# Fitting a minibinder to a carboxymuconolactone decarboxylase family protein

A tyrosine projects from one helix of this target, offering both a broad aromatic face and a hydroxyl for hydrogen bonding. Around it, hydrophobic side chains lead to a second tyrosine on one side and a polar loop on the other. The target is a carboxymuconolactone decarboxylase family protein from Campylobacterales, possibly a single domain of it, and the binder has 78 residues. All structures and binding outcomes here are computed, and none is measured.

Target sequence: SKSLSISFFVNDFLSANCFGDYYTRNGLDLKTRELLTLVYLISLGGVDNQVKAHISGNLNMGQSREDLLNIIAALIPYIGYPRALNAIAVLDGLTLKA

Starting binder: YSMERLRELAQELARAVRSGSANKQLDAMMKIVDLLQPGLSEEEKRRIAADLRAEIERMMRELPGSPAARNGRIADDD

Predicted complex (target, then binder):
């Protein structure tokens, strides 16, 4: 029990360290980092491959399709419809199965 | 946090990115960090935002066809 508990704690702690301490040592958790990066890239424009990668990253960090849609749609007045629709199409391709 | 507040801050960041203002970009990023990861000091938030912005700029310089050093000479034409 004690040996099993220590091994389980070390494995759980190492997983948290790969996620949590890496985030906290850089000062920013990965979910927040991914969201900031995505908004920045969409706003720059012309980086569609990077936008696709970070939409996927945001989904992997647990952001919902609905939340990402809300954020992308809110950017339309500032980035325009073509960029926003491209980002939405990528999101749909990753989240909607035909 | 509320999704309405997050949307407002994302819009602020988008405006700042479009304007090219590093200070406005950092301000908006710090506000998003504060919303999503509260408890950091102002100094910590500023350093995190600056580090992330520099990382994104480095990534952009590594894209194909991204010449690093050409735009300054055009201003000298006057």

The binder's first helix runs along target V39, I71, A74 and Y78. Its second and third helices meet target L28, L36 and Y40. Each trial alters the template, meaning the best design so far, and is compared with it.

## Trial 1: L6R and I48V

Binder L6, in helix 1, rests against target L35 and I71, while I48, in helix 3, covers target G27 and L28. With both changes the design ranks far lower and is discarded. R6 forms a salt bridge with target D67 and a hydrogen bond to Q63 but leaves I71, and the shorter V48 loses G27. The new polar bonds may not repay the lost packing and the cost of placing a charge beside L35.

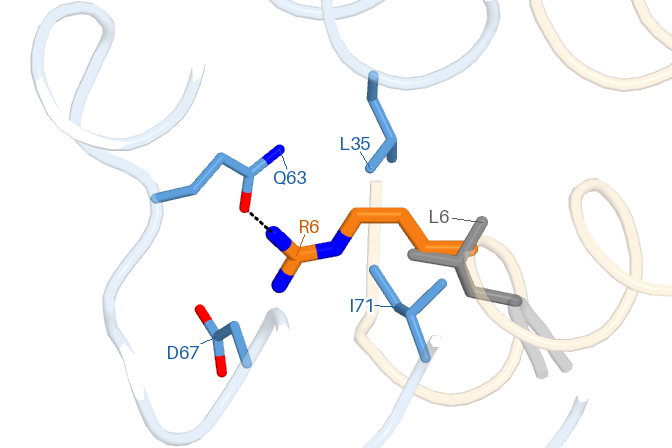
L6R near target L35, Q63, D67 and I71, with the old side chain gray, the new one orange and target residues blue. Each close-up shows one of several predicted models, with close polar atoms joined by dashes; the description keeps to bonds found in a majority of the models.

## Trial 2: R7F and L52D

Binder R7 lies along target N70 and A74, and L52, in helix 3, touches target R33 and L36. This pair is expected to reduce affinity, so the template stays. F7 reaches target I71 but leaves A74. D52 gains a salt bridge to R33 and a hydrogen bond to T37 while giving up L36. A carboxylate is costly to strip of water, which makes it a plausible cause, though F7 may contribute.

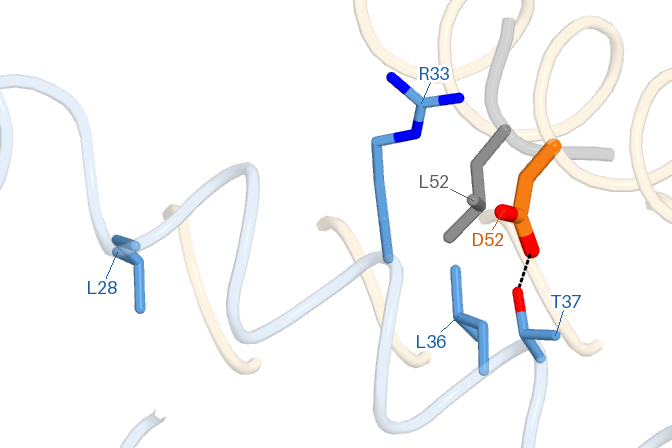
L52D among target L28, R33, L36 and T37.

## Trial 3: R18M and L36A

Binder R18 leans on target Y78 and hydrogen-bonds to its backbone, close to the like charge of R83. L36, in helix 2, touches target T32. The ranking holds about level, and neither change is kept. M18 settles against target I79 and R83, and A36 still reaches T32. Relief of charge repulsion may offset the lost hydrogen bond.

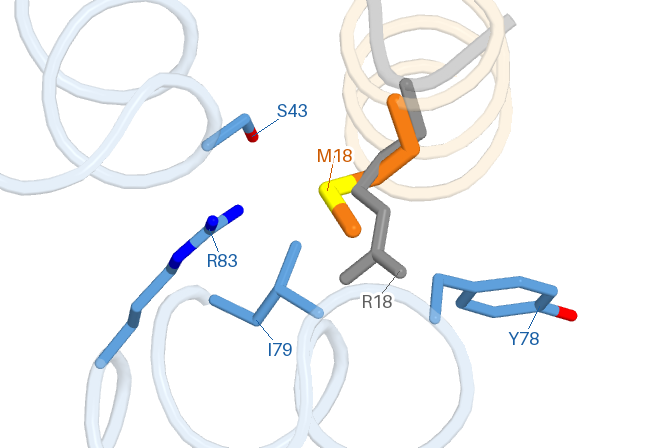
R18M near target S43, Y78, I79 and R83.

## Trial 4: R7L and A10V

Binder R7 contacts target N70 and A74, and A10, a helical turn away, touches V39. The design ranks higher and becomes the template. L7 keeps both of arginine's partners and adds target I71, while V10 adds L75. Binder A14 also meets target Y78, although L6 slips off I71. Both new side chains probably cover this hydrophobic strip more fully, but their separate shares are unknown.

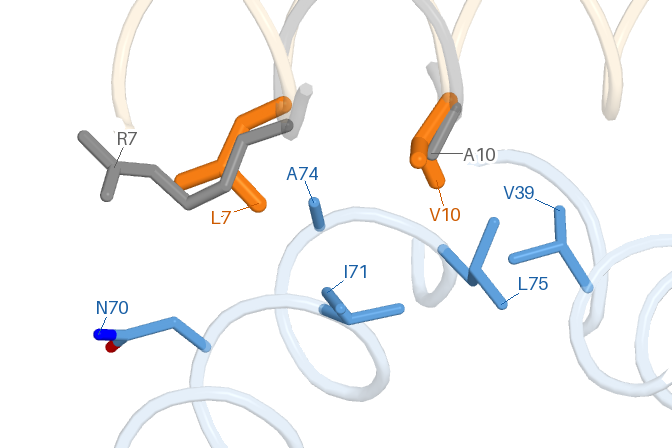
R7L and A10V facing target V39, N70, I71, A74 and L75.

## Trial 5: A14M and L40N

Binder A14 sits against target Y78, whereas L40, in a loop, has no stable partner on the target. Affinity is expected to fall, and the changes are dropped. M14 extends to target I42, S43 and L75, yet binder R18 loses a hydrogen bond to the L44 backbone and Q25 no longer lies against Y40. Methionine may wedge its neighbours away. N40, still out of contact, could instead affect the binder's own fold.

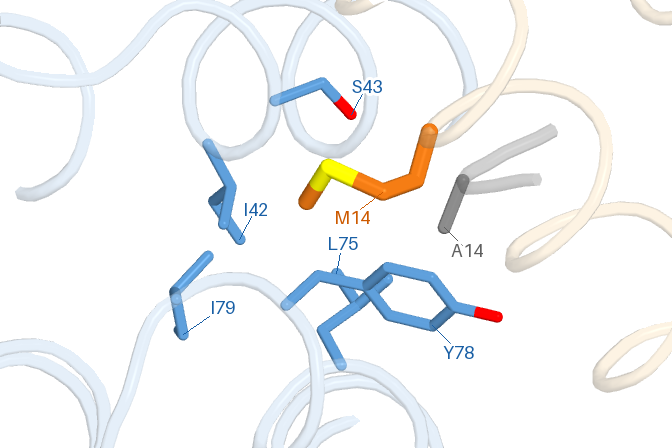
A14M among target I42, S43, L75, Y78 and I79.

## Trial 6: L13I and L36M

Binder L13 touches target V39, and L36 touches T32. The variant ranks lower, leaving the template in place. I13 retains V39 and M36 adds target L35, but binder R18 loses its hydrogen bonds to the backbone of S43 and L44. These mild substitutions may nudge helix 1, though the link is uncertain.

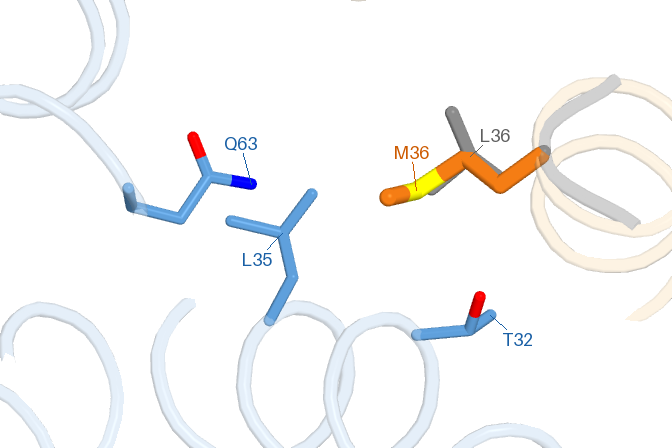
L36M beside target T32, L35 and Q63.

## Trial 7: Y1P and R46K

Neither binder Y1, at the amino terminus, nor R46, in helix 3, has a lasting contact with the target. The pair is expected to enhance affinity, and both changes enter the template. P1 and K46 also stay clear of the target, while binder I48 regains G27. The contacts say little about the cause, which may lie in the binder's own conformation.

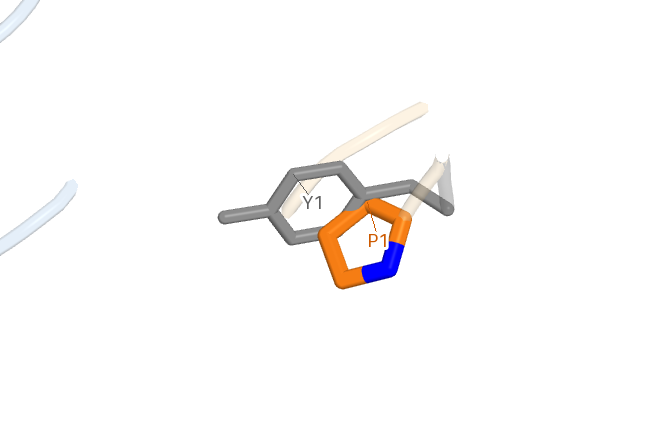
Y1P, with no target residue near enough to be drawn.

## Trial 8: A14V and I56V

Binder A14 contacts target Y78, and I56, in helix 3, spans target T37 and Y40. The result ranks far lower and is set aside. V14 adds target S43 and L75, while V56 trades T37 for L41. As with M14, the R18 bond to L44 and the packing of Q25 on Y40 disappear. The repeated pattern suggests that position 14 has little spare room, although neither enlargement is tested alone.

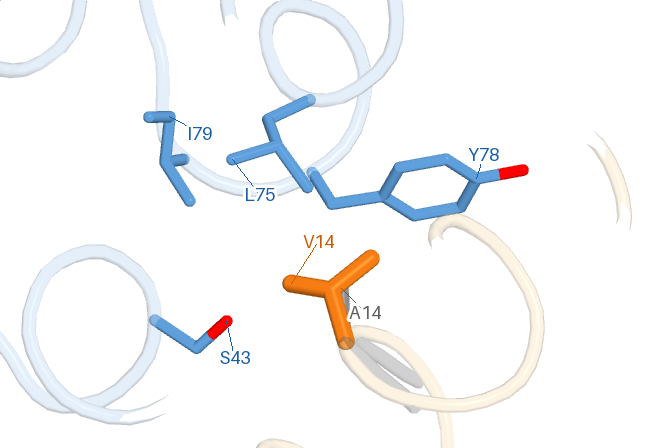
A14V near target S43, L75, Y78 and I79, with the old binder laid onto the new pose.

## Trial 9: A54E and R70Q

Binder A54, in helix 3, and R70, in a loop, make no persistent contact with the target. Predicted affinity is essentially unchanged, and the template stands. E54 and Q70 find no partners either, so the added negative charge and the removed positive one probably matter little here.

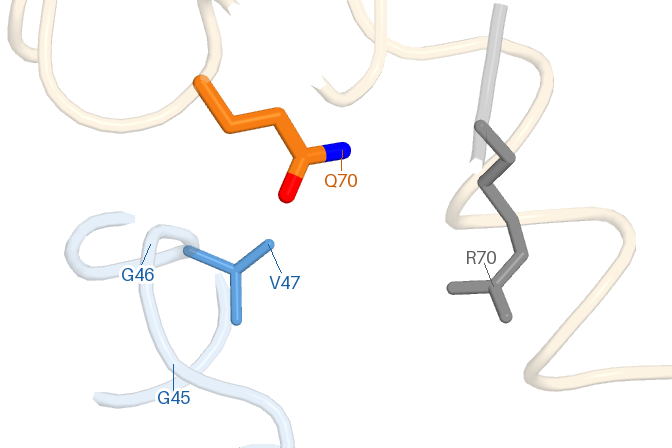
R70Q and target G45, G46 and V47, with the old binder laid onto the new pose.

## Trial 10: E55S and L63S

Binder E55, in helix 3, forms a salt bridge with target R33, and loop residue L63 rests on Q50. The design ranks about the same and is not adopted. S55 hydrogen-bonds to R33, and S63 only grazes Q50. Neither original contact seems essential, perhaps because water readily satisfies these polar target residues.

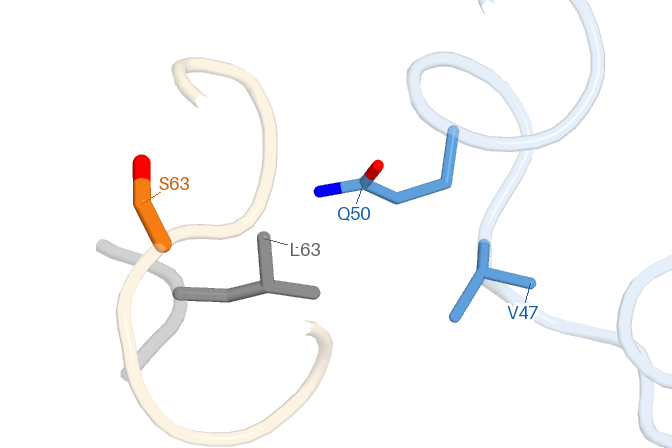
L63S near target V47 and Q50.

## Trial 11: R15H and R53I

Binder R15 both lies against target Y78 and hydrogen-bonds to it, while R53 touches Y40. The ranking hardly moves, so both arginines remain. H15 keeps the packing without the hydrogen bond, and I53 still meets Y40. Covering the tyrosine rings may matter more here than carrying a charge.

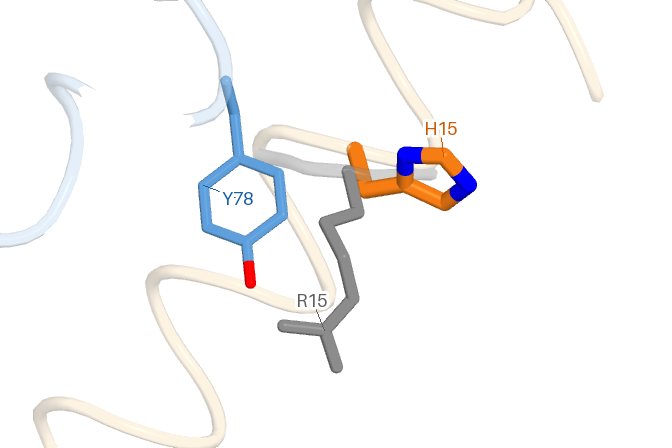
R15H beside target Y78.

## Trial 12: L7Y and I48L

Binder L7 covers target N70, I71 and A74, and I48 covers G27 and L28. No clear change in affinity is predicted, and the template is retained. Both replacements preserve these contacts, and Y7 adds a hydrogen bond to N70 without evident benefit. Position 7 can therefore accept an aromatic ring, which points further toward L52D as the trouble in trial 2.

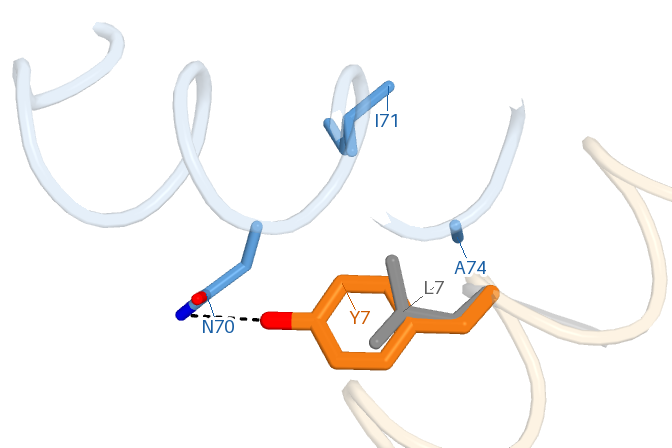
L7Y against target N70, I71 and A74.

## Trial 13: L52M and R70Q

Binder L52 contacts target R33 and L36, while R70 remains off the interface. This design ranks lower and goes no further. M52 touches the same residues as leucine, and Q70 has no stable partner. Because R70Q appeared in the neutral trial 9, L52M is the likelier cause. The contacts do not explain the loss, but flexible methionine may fit less snugly than branched leucine.

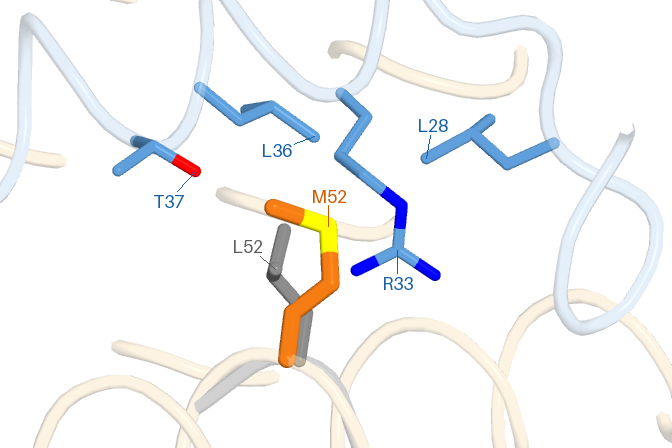
L52M among target L28, R33, L36 and T37.

## Trial 14: R47E and I56H

In helix 3, binder R47 has no steady partner, and I56 touches target T37 and Y40. The variant ranks level with the template, which is kept. The binder shifts, E47 brushes target R25 and N26, and H56 holds only Y40. Binder Q25 leaves Y40, but M59 reaches it and D51 forms a salt bridge with target R25. Gains and losses appear to balance.

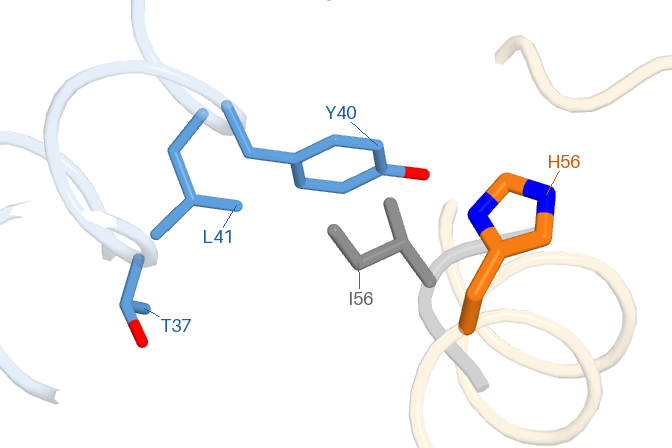
I56H near target T37, Y40 and L41.

## Trial 15: V17F, I48R and M59Q

Binder V17 nestles among target Y40, S43 and L44. I48 covers G27 and L28, and M59 skims T37, Q50 and H54. Together the changes are expected to reduce affinity sharply, and all are discarded. The binder moves, F17 exchanges S43 and L44 for V39, and binder Q25 loses Y40. R48 trades its packing for a salt bridge with target D29, while Q59 just brushes T37. Crowding at 17 and lost hydrophobic cover at 48 are both plausible causes.

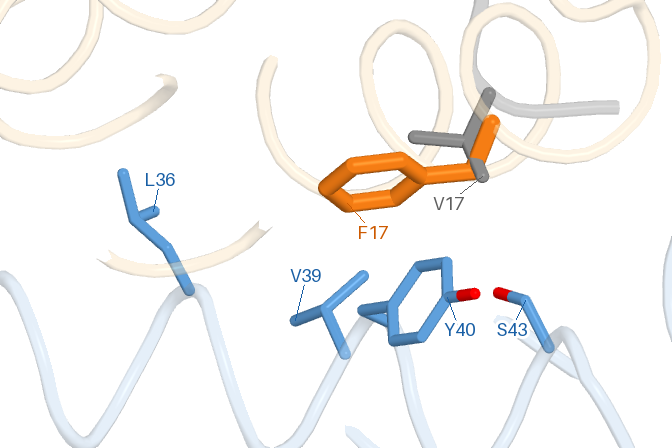
V17F near target L36, V39, Y40 and S43, with the old binder laid onto the new pose.

## Trial 16: L13I and L36M

The changes of trial 6 return on a template that now carries P1 and K46. Binder L13 still touches target V39, and L36 touches T32. This time the ranking is about unchanged, and the leucines stay. I13 keeps V39, M36 adds target K31 and L35, and R18 again loses its backbone hydrogen bonds. The pose shifts, however, bringing binder M59 onto Y40 and L63 onto L44 and moving R18 away from R83, which may compensate.

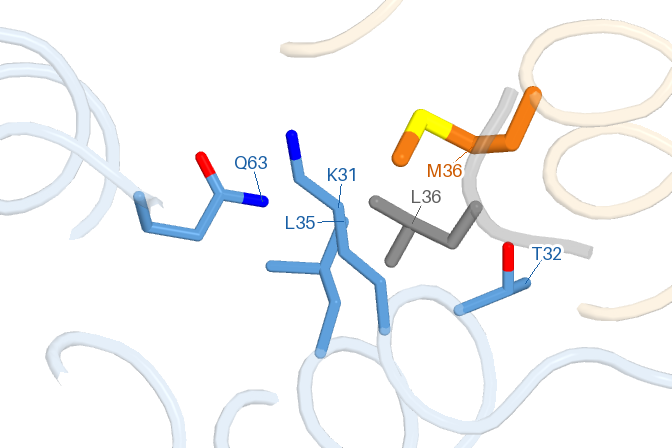
L36M beside target K31, T32, L35 and Q63.

## Trial 17: Q25I, R73Q and D78N

Binder Q25, in helix 2, lies against target Y40 and hydrogen-bonds to it. R73 and D78, in the tail, have no stable target contacts. The design ranks higher, and all three changes are carried forward. I25 keeps the packing without the hydrogen bond. In a shifted pose, binder M59 replaces I56 on Y40, L52 moves from target R33 to L28, and Q37 gains a hydrogen bond to T32. A nonpolar partner probably suits the tyrosine ring, though the tail changes may act indirectly.

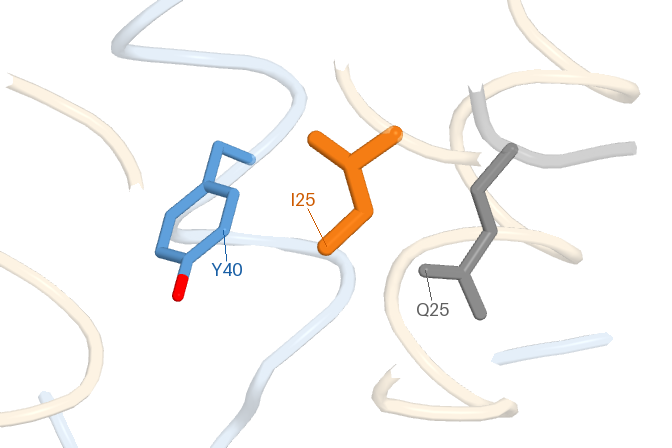
Q25I against target Y40.

## Trial 18: E55G and P64R

Binder E55 now only grazes target R33, and loop residue P64 rests on V47. Predicted affinity stays much the same, as does the template. G55 has no lasting contact, and R64 leaves V47 to brush L44. Both original contacts seem to contribute little.

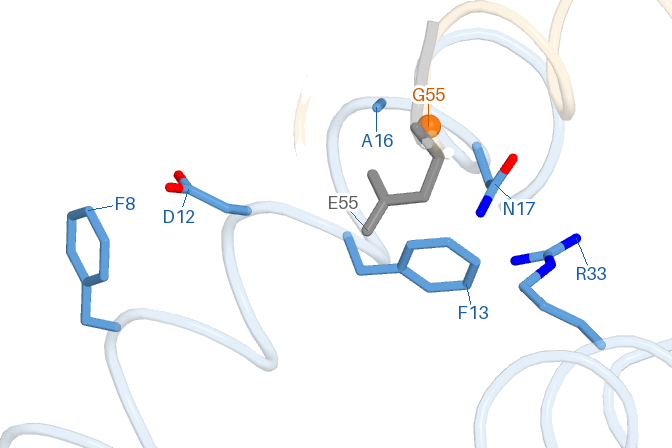
E55G with target F8, D12, F13, A16, N17 and R33.

## Trial 19: L36Y, Q37L and L52M

Binder L36 touches target T32, and L52 touches L28 and L36. Loop residue Q37 lies against target L28 and D29, hydrogen-bonding to T32 and the backbone of G27 and D29. The combination ranks lower and is not kept. Y36 moves to target L35, M52 retains leucine's partners, and L37 holds only L28. Losing glutamine's hydrogen bonds is a likely cost, but L52M also accompanied a decline in trial 13.

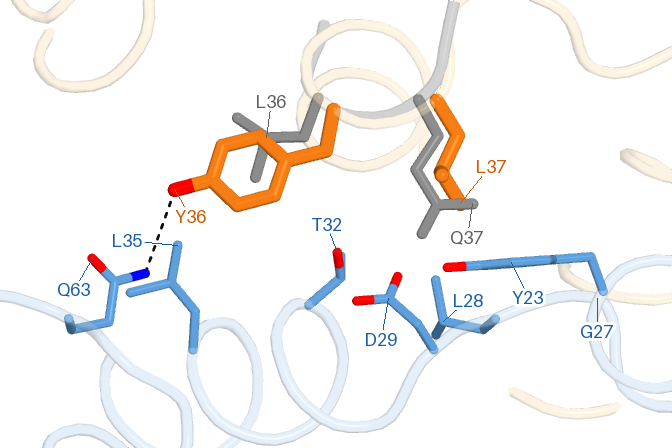
Q37L and L36Y near target Y23, G27, L28, D29, T32, L35 and Q63.

## What the predictions favor

The best design comes from trial 17 and carries Y1P, R7L, A10V, Q25I, R46K, R73Q and D78N. It ranks far higher than the starting binder, and its interface is predicted with confidence.

Final binder: PSMERLLELVQELARAVRSGSANKILDAMMKIVDLLQPGLSEEEKKRIAADLRAEIERMMRELPGSPAARNGQIADDN

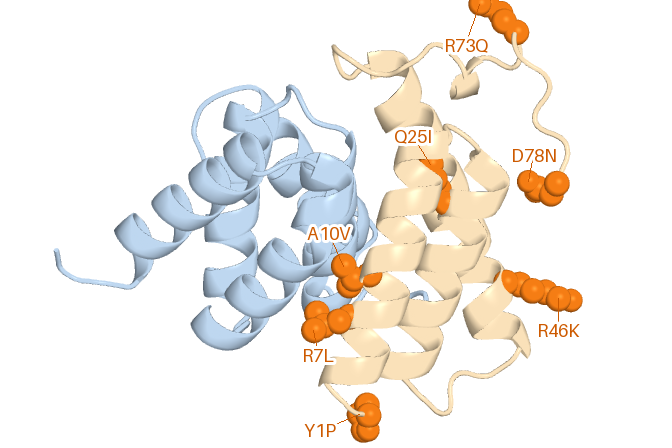
The final complex, with the target pale blue, the binder pale orange and side chains that differ from the start as orange spheres.

Along helix 1, the predictions favor hydrophobic side chains of matched size: leucine or tyrosine at binder position 7 over target I71 and A74, and valine at 10 against V39 and L75. They favor keeping the small A14 beside Y78 and the compact V17 among Y40, S43 and L44. Target Y40 appears well served by nonpolar partners, namely binder I25, M29 and M59.

At the target's loop, the favored arrangement has isoleucine or leucine at binder position 48 and leucine at 52 covering L28, with Q37 supplying hydrogen bonds to the neighbouring backbone. Binder positions 15, 55, 63 and 64 look more permissive.

Since changes always come in groups, these assignments are inferences. With that caution, the predictions argue against extra bulk at 14 or 17, methionine at 52, and trading hydrophobic packing at 6, 48 or 52 for a charged side chain, even one that forms a salt bridge.